The target is a bacterial Sel1 repeat family protein, or possibly one domain of it.

Target sequence: MSSPEQSGPSTKQWLEALSLADNGDWTEAHELVQAGNDPAAFWIHANLHREEGDHGNAGYWYQRAGQDPREGDLREERDEIRKSLQD

Starting nanobody, numbered sequentially like the target: QVQLQESGGGLVQAGGSLRLSCAASGNISSTAIRGWYRQAPGKEREFVAAIRGGGSTKYADSVKGRFTISRDNAKNTVYLQMNSLKPEDTAVYYCASLSSSYWGQGTQVTVSS

The predicted pose of the binder on its target:
């Protein structure tokens, strides 16, 4: 139970979650993002719920991320997130 | 170790205006997506507005038409202009980026009726 000491953005963690999702490791990707509390974690969380077909939950996470819901290819969305994290 | 710093909050009468600032330093790119969130006591933190590196913006329905997000890349600063403020806008306002995992102290906005 360490206090949240900010050491910088969690970009590496979110990039790892995106790789897990791309590899079909849904549960592991979800575990990484469900503890997250920043917009990138919310956006990946939405993508994962869209992948499982839970569009209500996905909509909730898109709203928290400040993103319009996506309806297209899941991998293309993950590439968009990856690019935005690296900008 | 905070790389985003909010400022500009205060006490204002309903109908008034405030401008919030989010200054970024360190490893946060001037073109990174940045946004504003707010949290009233006893409520979940909610999305308010975001701006992408290319300048496109998104707003929560509750603030559309009243709030404007903008960016000054030379200063690595994002602004939230809040007009026509209402008591329900009272909250602590936080700025965040996609790559930020930290929510700092925020800046308090209090709108009196």
């Amino acid at each position: 139970m360490s206090s949240p000491e900010q050491s910088g953005p969690s970009t590496k963690q979110w990039l790892e979650a995106l790789s897990l999702a791309d590899n079909g490791d849904w549960t592991e990707a979800h575990e990484l993002v469900q503890a997250g509390n920043d917009p990138a974690a919310f956006w990946i969380h939405a993508n994962l719920h869209r992948e499982e077909g839970d569009h209500g939950n996905a909509g909730y996470w898109y709203q928290r991320a400040g993103q319009d819901p996506r309806e297209g290819d899941l991998r293309e969305e993950r590439d968009e997130i990856r690019k935005s994290l690296q900008d | 170790q905070v790389q985003l710093q909010e400022s500009g909050g205060g006490l204002v009468q309903a109908g008034g205006s405030l401008r919030l600032s989010c200054a970024a330093s360190g490893n946060i790119s001037s073109t990174a997506i940045r946004g504003w969130y707010r949290q009233a006591p006893g409520k979940e933190r909610e999305f308010v507005a975001a701006i992408r590196g290319g300048g496109s913006t998104k707003y929560a329905d509750s603030v559309k038409g009243r709030f404007t997000i903008s960016r000054d890349n030379a200063k690595n600063t994002v602004y939230l202009q809040m007009n026509s403020l209402k008591p329900e806008d009272t909250a602590v306002y936080y700025c965040a980026s996609l790559s930020s995992s930290y929510w700092g102290q925020g800046t308090q906005v209090t709108v009196s009726s």

Every structure and outcome here is computed, with no binding measurements behind it.

What does R52→M + K58→H do in the binder's CDR2? The pair is predicted to be very harmful. Originally, R52 forms a salt bridge with target E80 and a hydrogen bond with Q67, while K58 pairs with target D68. The mutant has no reliable placement, perhaps because both acidic partners lose their positive counterparts.

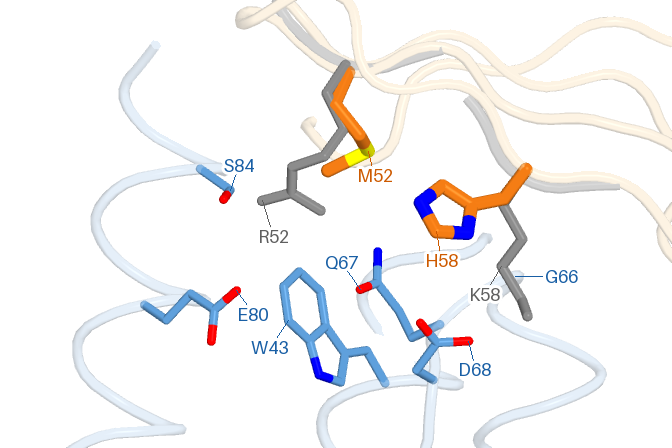
R52→M + K58→H overlaid on the earlier pose near target Q67, D68 and E80, with old side chains gray, new ones orange and target residues blue. Throughout, dashed lines are the polar contacts of just the one model drawn; a bond that most other predictions lack is treated as absent in the text.

How does I33→R + S100→D, in CDR1 and CDR3, fare? It comes out far behind in the prediction. Binder I33 only grazes target Q67 and S84, and S100 grazes target D38. The mutant's pose is uncertain, and such faint contacts do little to explain the loss.

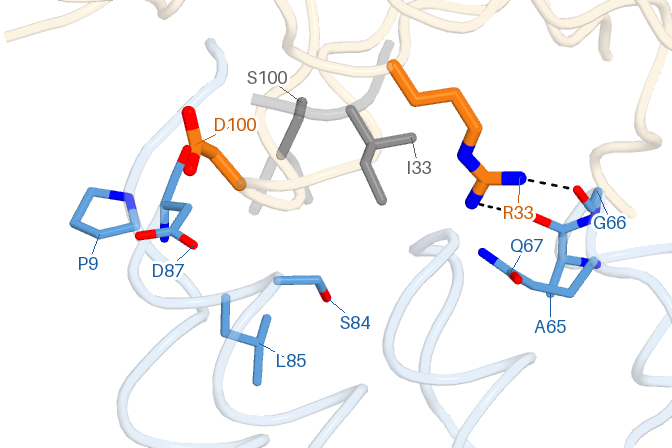
I33→R + S100→D, shown with target P9, Q67 and S84.

What about K58→R + L98→W, in CDR2 and CDR3? This mutant is predicted to be tolerated, finishing about level, so the start remains the running best. Arginine keeps the salt bridge to target D68 and adds a hydrogen bond to the G66 backbone. Tryptophan retains leucine's contacts with target P39 and W43 but drops A40 and S84, and binder R52 loses its salt bridge. Gains and losses may cancel.

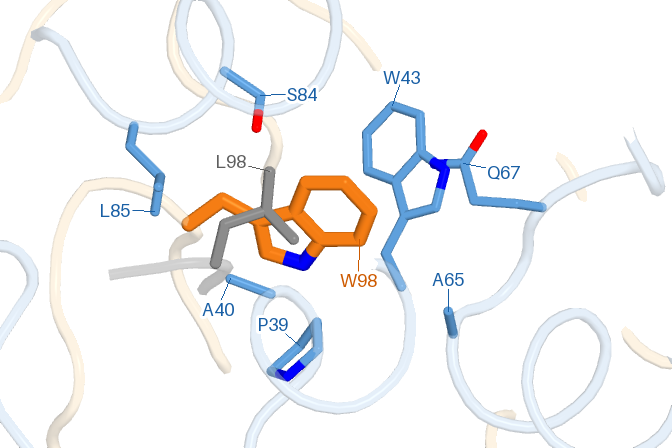
L98→W, shown with target P39, A40, W43 and S84.

What follows from R52→S + L98→E? The mutations are predicted to weaken binding sharply. No dependable pose emerges. Serine cannot replace arginine's salt bridge, and glutamate brings charge to the largely nonpolar patch of target P39, A40 and W43, so either could be responsible.

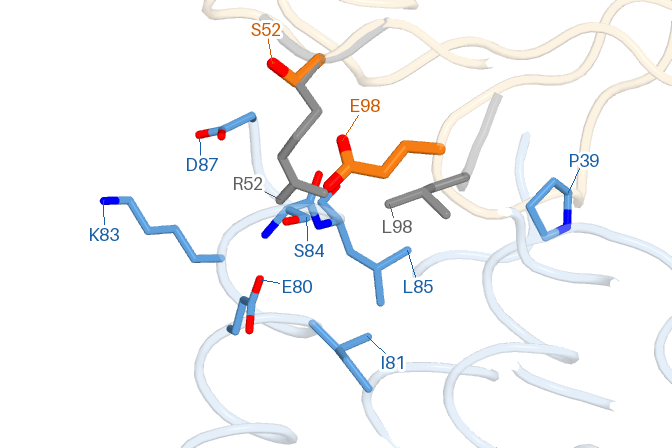
L98→E + R52→S overlaid on the earlier pose, with target P39, E80 and S84.

And S101→D alone, in CDR3? It is predicted to be severely damaging. The serine donates or accepts a hydrogen bond at the backbone of target G8, whereas the mutant cannot be placed with confidence. A negative charge may be unwelcome so near target D38.

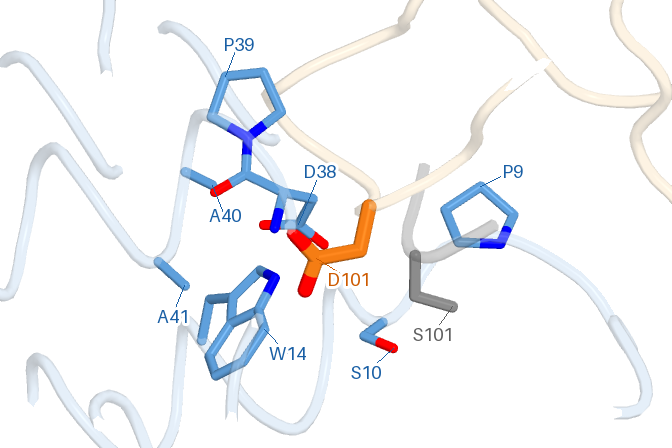
S101→D overlaid on the earlier pose, with target P9, W14 and D38.

Where does L98→Y + Y102→F take CDR3? It comes out far ahead in the prediction and becomes the running best. Y98 keeps leucine's contact with target P39 and reaches A65, hydrogen bonding to its backbone. F102 merely brushes target G8, where Y102 had no stable contact. Tyrosine's ring and polar tip offer the likelier explanation, though the mutations are not tested separately here.

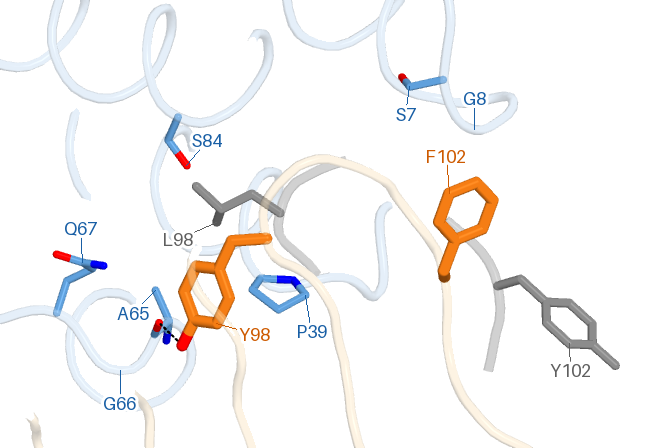
L98→Y + Y102→F, shown with target G8, P39 and A65.

What happens with Y98→M + S101→W? The pair is predicted to destabilize the complex greatly. Methionine lies against target P39, A40, W43 and S84 but lacks the hydrogen bond to A65. Tryptophan trades serine's hydrogen bond, now made with target D38, for contact with S7 and S10. Losing these polar links may outweigh the added bulk.

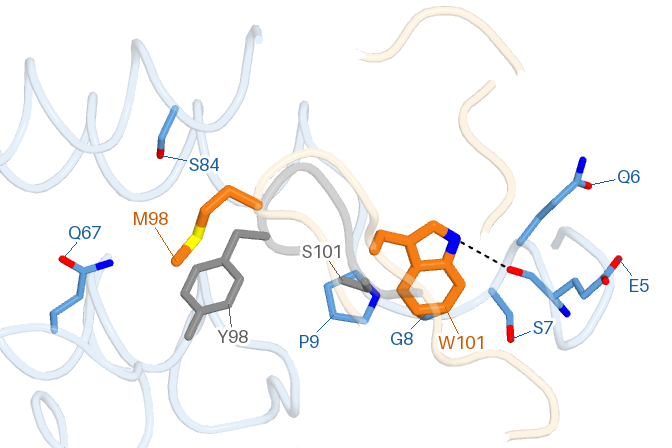
Y98→M + S101→W, shown with target S7, Q67 and S84.

How does S100→D + F102→W compare with the running best? It is predicted to be harmful, by a clear margin. Binder position 100 still skims target T11 but no longer D38, and position 102 shifts its light touch from target G8 to P9. These marginal contacts leave the result unexplained.

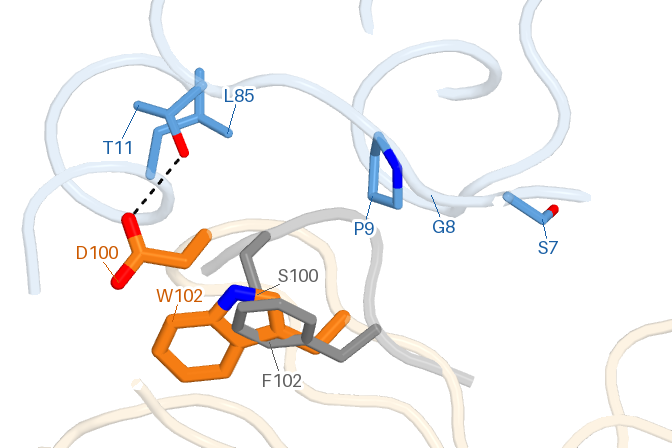
F102→W + S100→D, shown with target G8, P9 and T11.

What comes of S29→L + S100→Y, in CDR1 and CDR3? The mutant falls far behind in the prediction. Binder S29 rests against target D87, and S100 sits at the fringe of T11 and D38. Larger side chains might crowd these spots, but without a trustworthy pose that is conjecture.

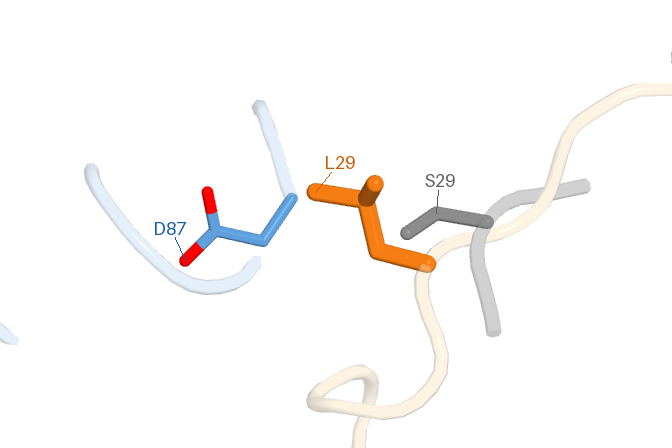
S29→L, shown with target D87.

What does S100→V do by itself? It is predicted to be helpful, a clear gain that makes it the running best. Valine has no persistent target contact. Elsewhere, binder Y98 gains contact with target A40 and a hydrogen bond to Q67, and binder A32 meets target D87 as binder T31 loses its hydrogen bond there. The branched side chain may act indirectly by shaping CDR3.

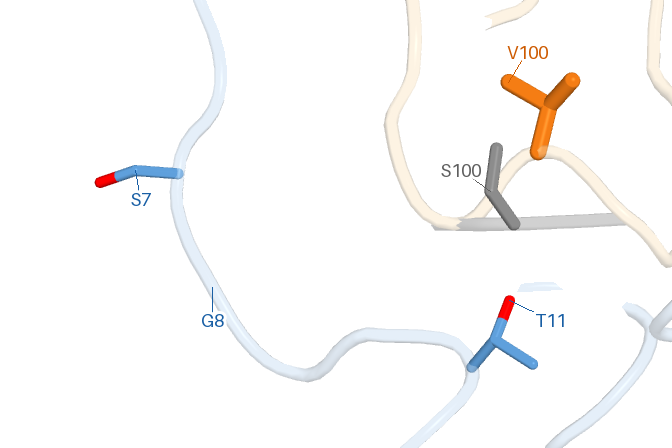
S100→V, shown with target S7, G8 and T11.

How does CDR1 respond to I28→K + S29→K? The pair is predicted to weaken binding considerably. K28 loses isoleucine's faint touch on target D87, while K29 stays against D87 and hydrogen bonds to the target Q86 backbone. Neither lysine forms a salt bridge with that nearby acid, and the contacts do not account for so large a drop.

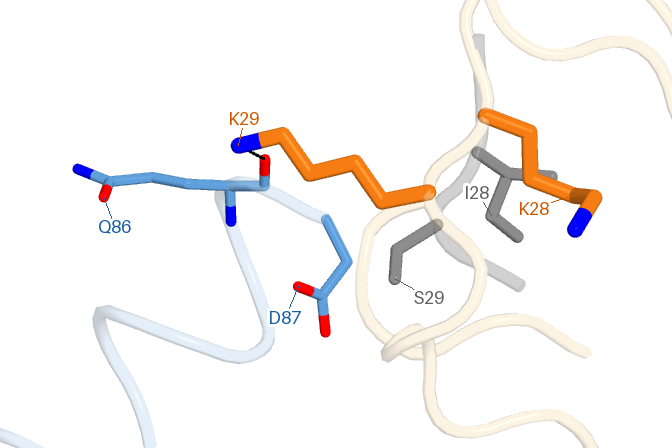
S29→K + I28→K, shown with target Q86 and D87.

What about N27→S + S99→T, in CDR1 and CDR3? This mutant is predicted to be very damaging. Threonine keeps serine's contact with target L85 and touches D87, but the hydrogen bond to the D87 backbone disappears. Binder residues 27 and 32 also lose touch with D87, suggesting that the hold on the target's end loosens.

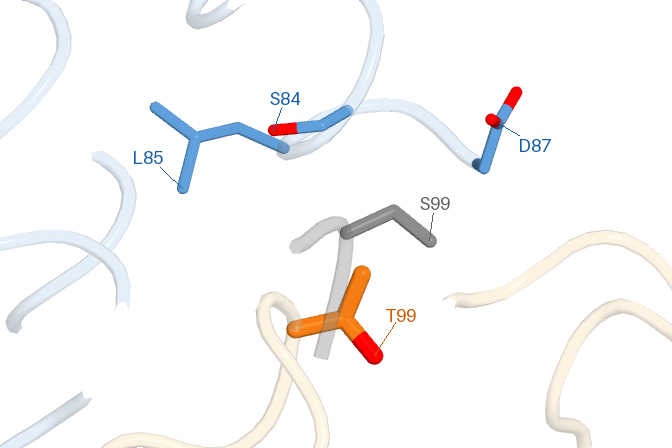
S99→T, shown with target S84, L85 and D87.

Where does I33→Y + Y98→L land? It ends far behind in the prediction. Leucine covers the same target P39, A40, W43 and S84, but cannot make tyrosine's hydrogen bonds to A65 and Q67. Y33, replacing a barely engaged isoleucine, takes over the A65 bond, and binder R52 gains a salt bridge to target D68. These apparently fail to compensate, while binder S99 also leaves target L85.

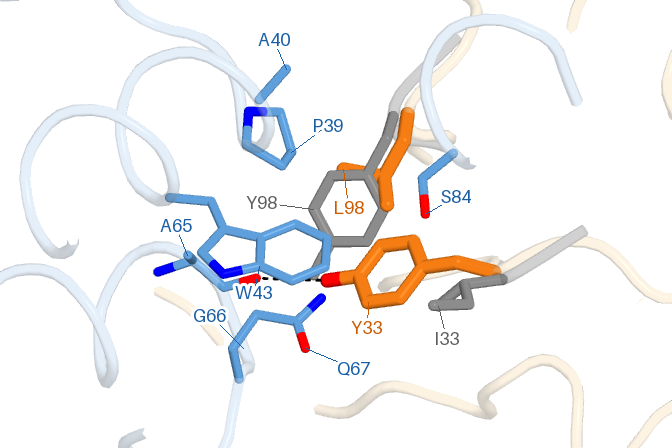
Y98→L + I33→Y, shown with target P39, W43, A65 and Q67.

What is the effect of G54→D + S101→F, in CDR2 and CDR3? The pair is predicted to strengthen binding clearly, and it becomes the running best. Serine's hydrogen bond, by now to the target P9 backbone, gives way to a ring nestled among target P9, S10, T11, W14, D38, A40 and L85. Position 54 makes no lasting contact before or after, though binder R52 moves away from target Q67 and the like-charged R70. Filling the pocket probably drives the gain, but D54 may contribute.

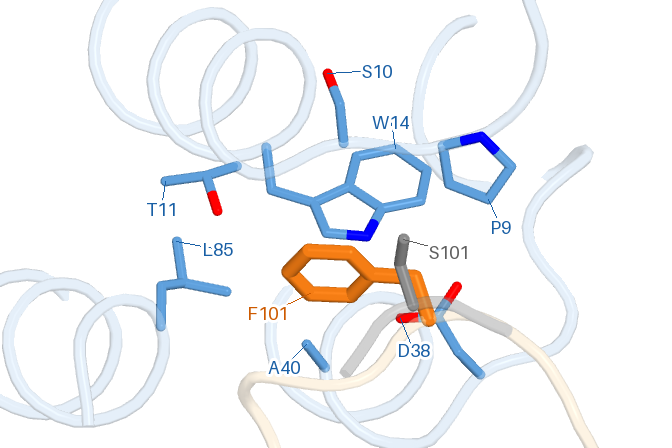
S101→F, shown with target P9, T11, W14, D38, A40 and L85.

What does F101→N change? It is predicted to destabilize the complex markedly. Asparagine hydrogen bonds to target T11 and touches D38, but abandons the rest of the pocket, including W14, A40 and L85. Binder A32 also slips off target D87. This single mutation supports the idea that nonpolar burial here is worth more than a hydrogen bond.

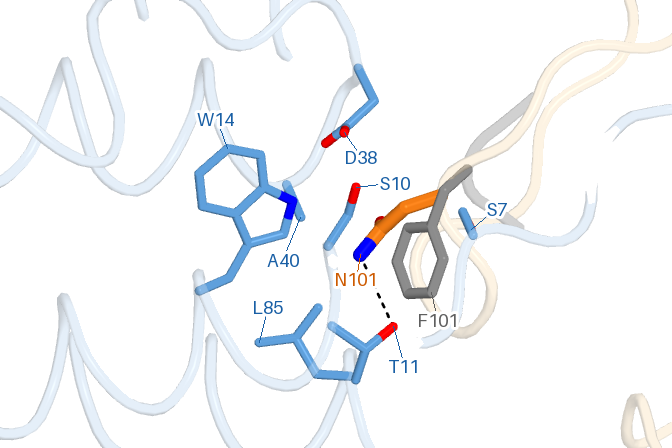
F101→N, shown with target T11, W14, D38 and L85.

How does A32→G + Y98→W turn out? It is predicted to be highly harmful. Glycine gives up alanine's contact with target D87. Tryptophan keeps target P39 and the A65 hydrogen bond, but loses A40, W43, S84 and the bond to Q67. Since W98 was tolerated in an earlier pair, it may match leucine yet fall short of tyrosine, although G32 could share the blame.

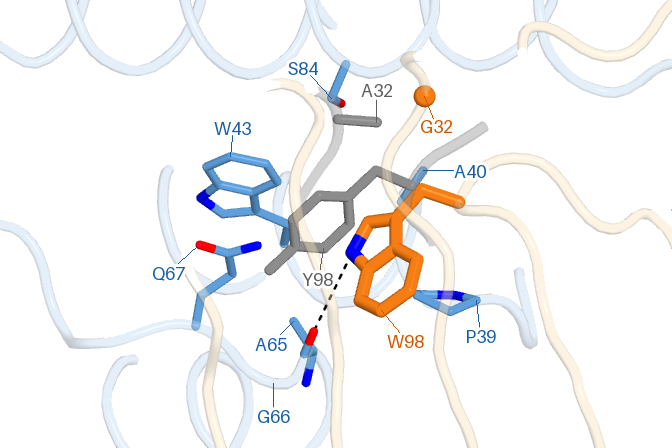
Y98→W + A32→G, shown with target P39, W43, A65 and Q67.

The best design overall carries G54→D + L98→Y + S100→V + S101→F + Y102→F. It comes out far ahead of the start in the prediction, with a confidently modelled interface.

Final sequence: QVQLQESGGGLVQAGGSLRLSCAASGNISSTAIRGWYRQAPGKEREFVAAIRGDGSTKYADSVKGRFTISRDNAKNTVYLQMNSLKPEDTAVYYCASYSVFFWGQGTQVTVSS

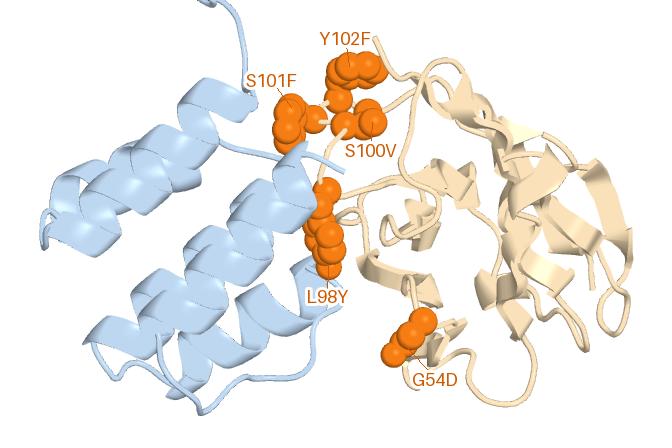
The final complex, with the target pale blue, the binder pale orange and side chains that differ from the start as orange spheres.

What does this target want from a binder? The predictions favor well-fitted aromatic rings in CDR3. Tyrosine at 98 covers target P39, A40, W43 and S84 while hydrogen bonding to A65 and Q67, and phenylalanine at 101 fills the pocket lined by target W14, A40 and L85. Between them, serine is favored at 99 and valine at 100.

Around this core, the favored designs keep a positive side chain at 58 for target D68, and small residues at 29 and 32 beside target D87. The framework, never mutated here, also contributes: binder Y37 and E44 engage target R64, E44 bonds to target Y60, and binder F47 and W103 lie against target G66 and P39, respectively.

The clearest things to avoid are aspartate and asparagine at 101. From paired mutations, and so less certainly, the predictions also disfavor replacing Y98 or R52, putting aspartate or tyrosine at 100, and adding bulk or positive charge to CDR1.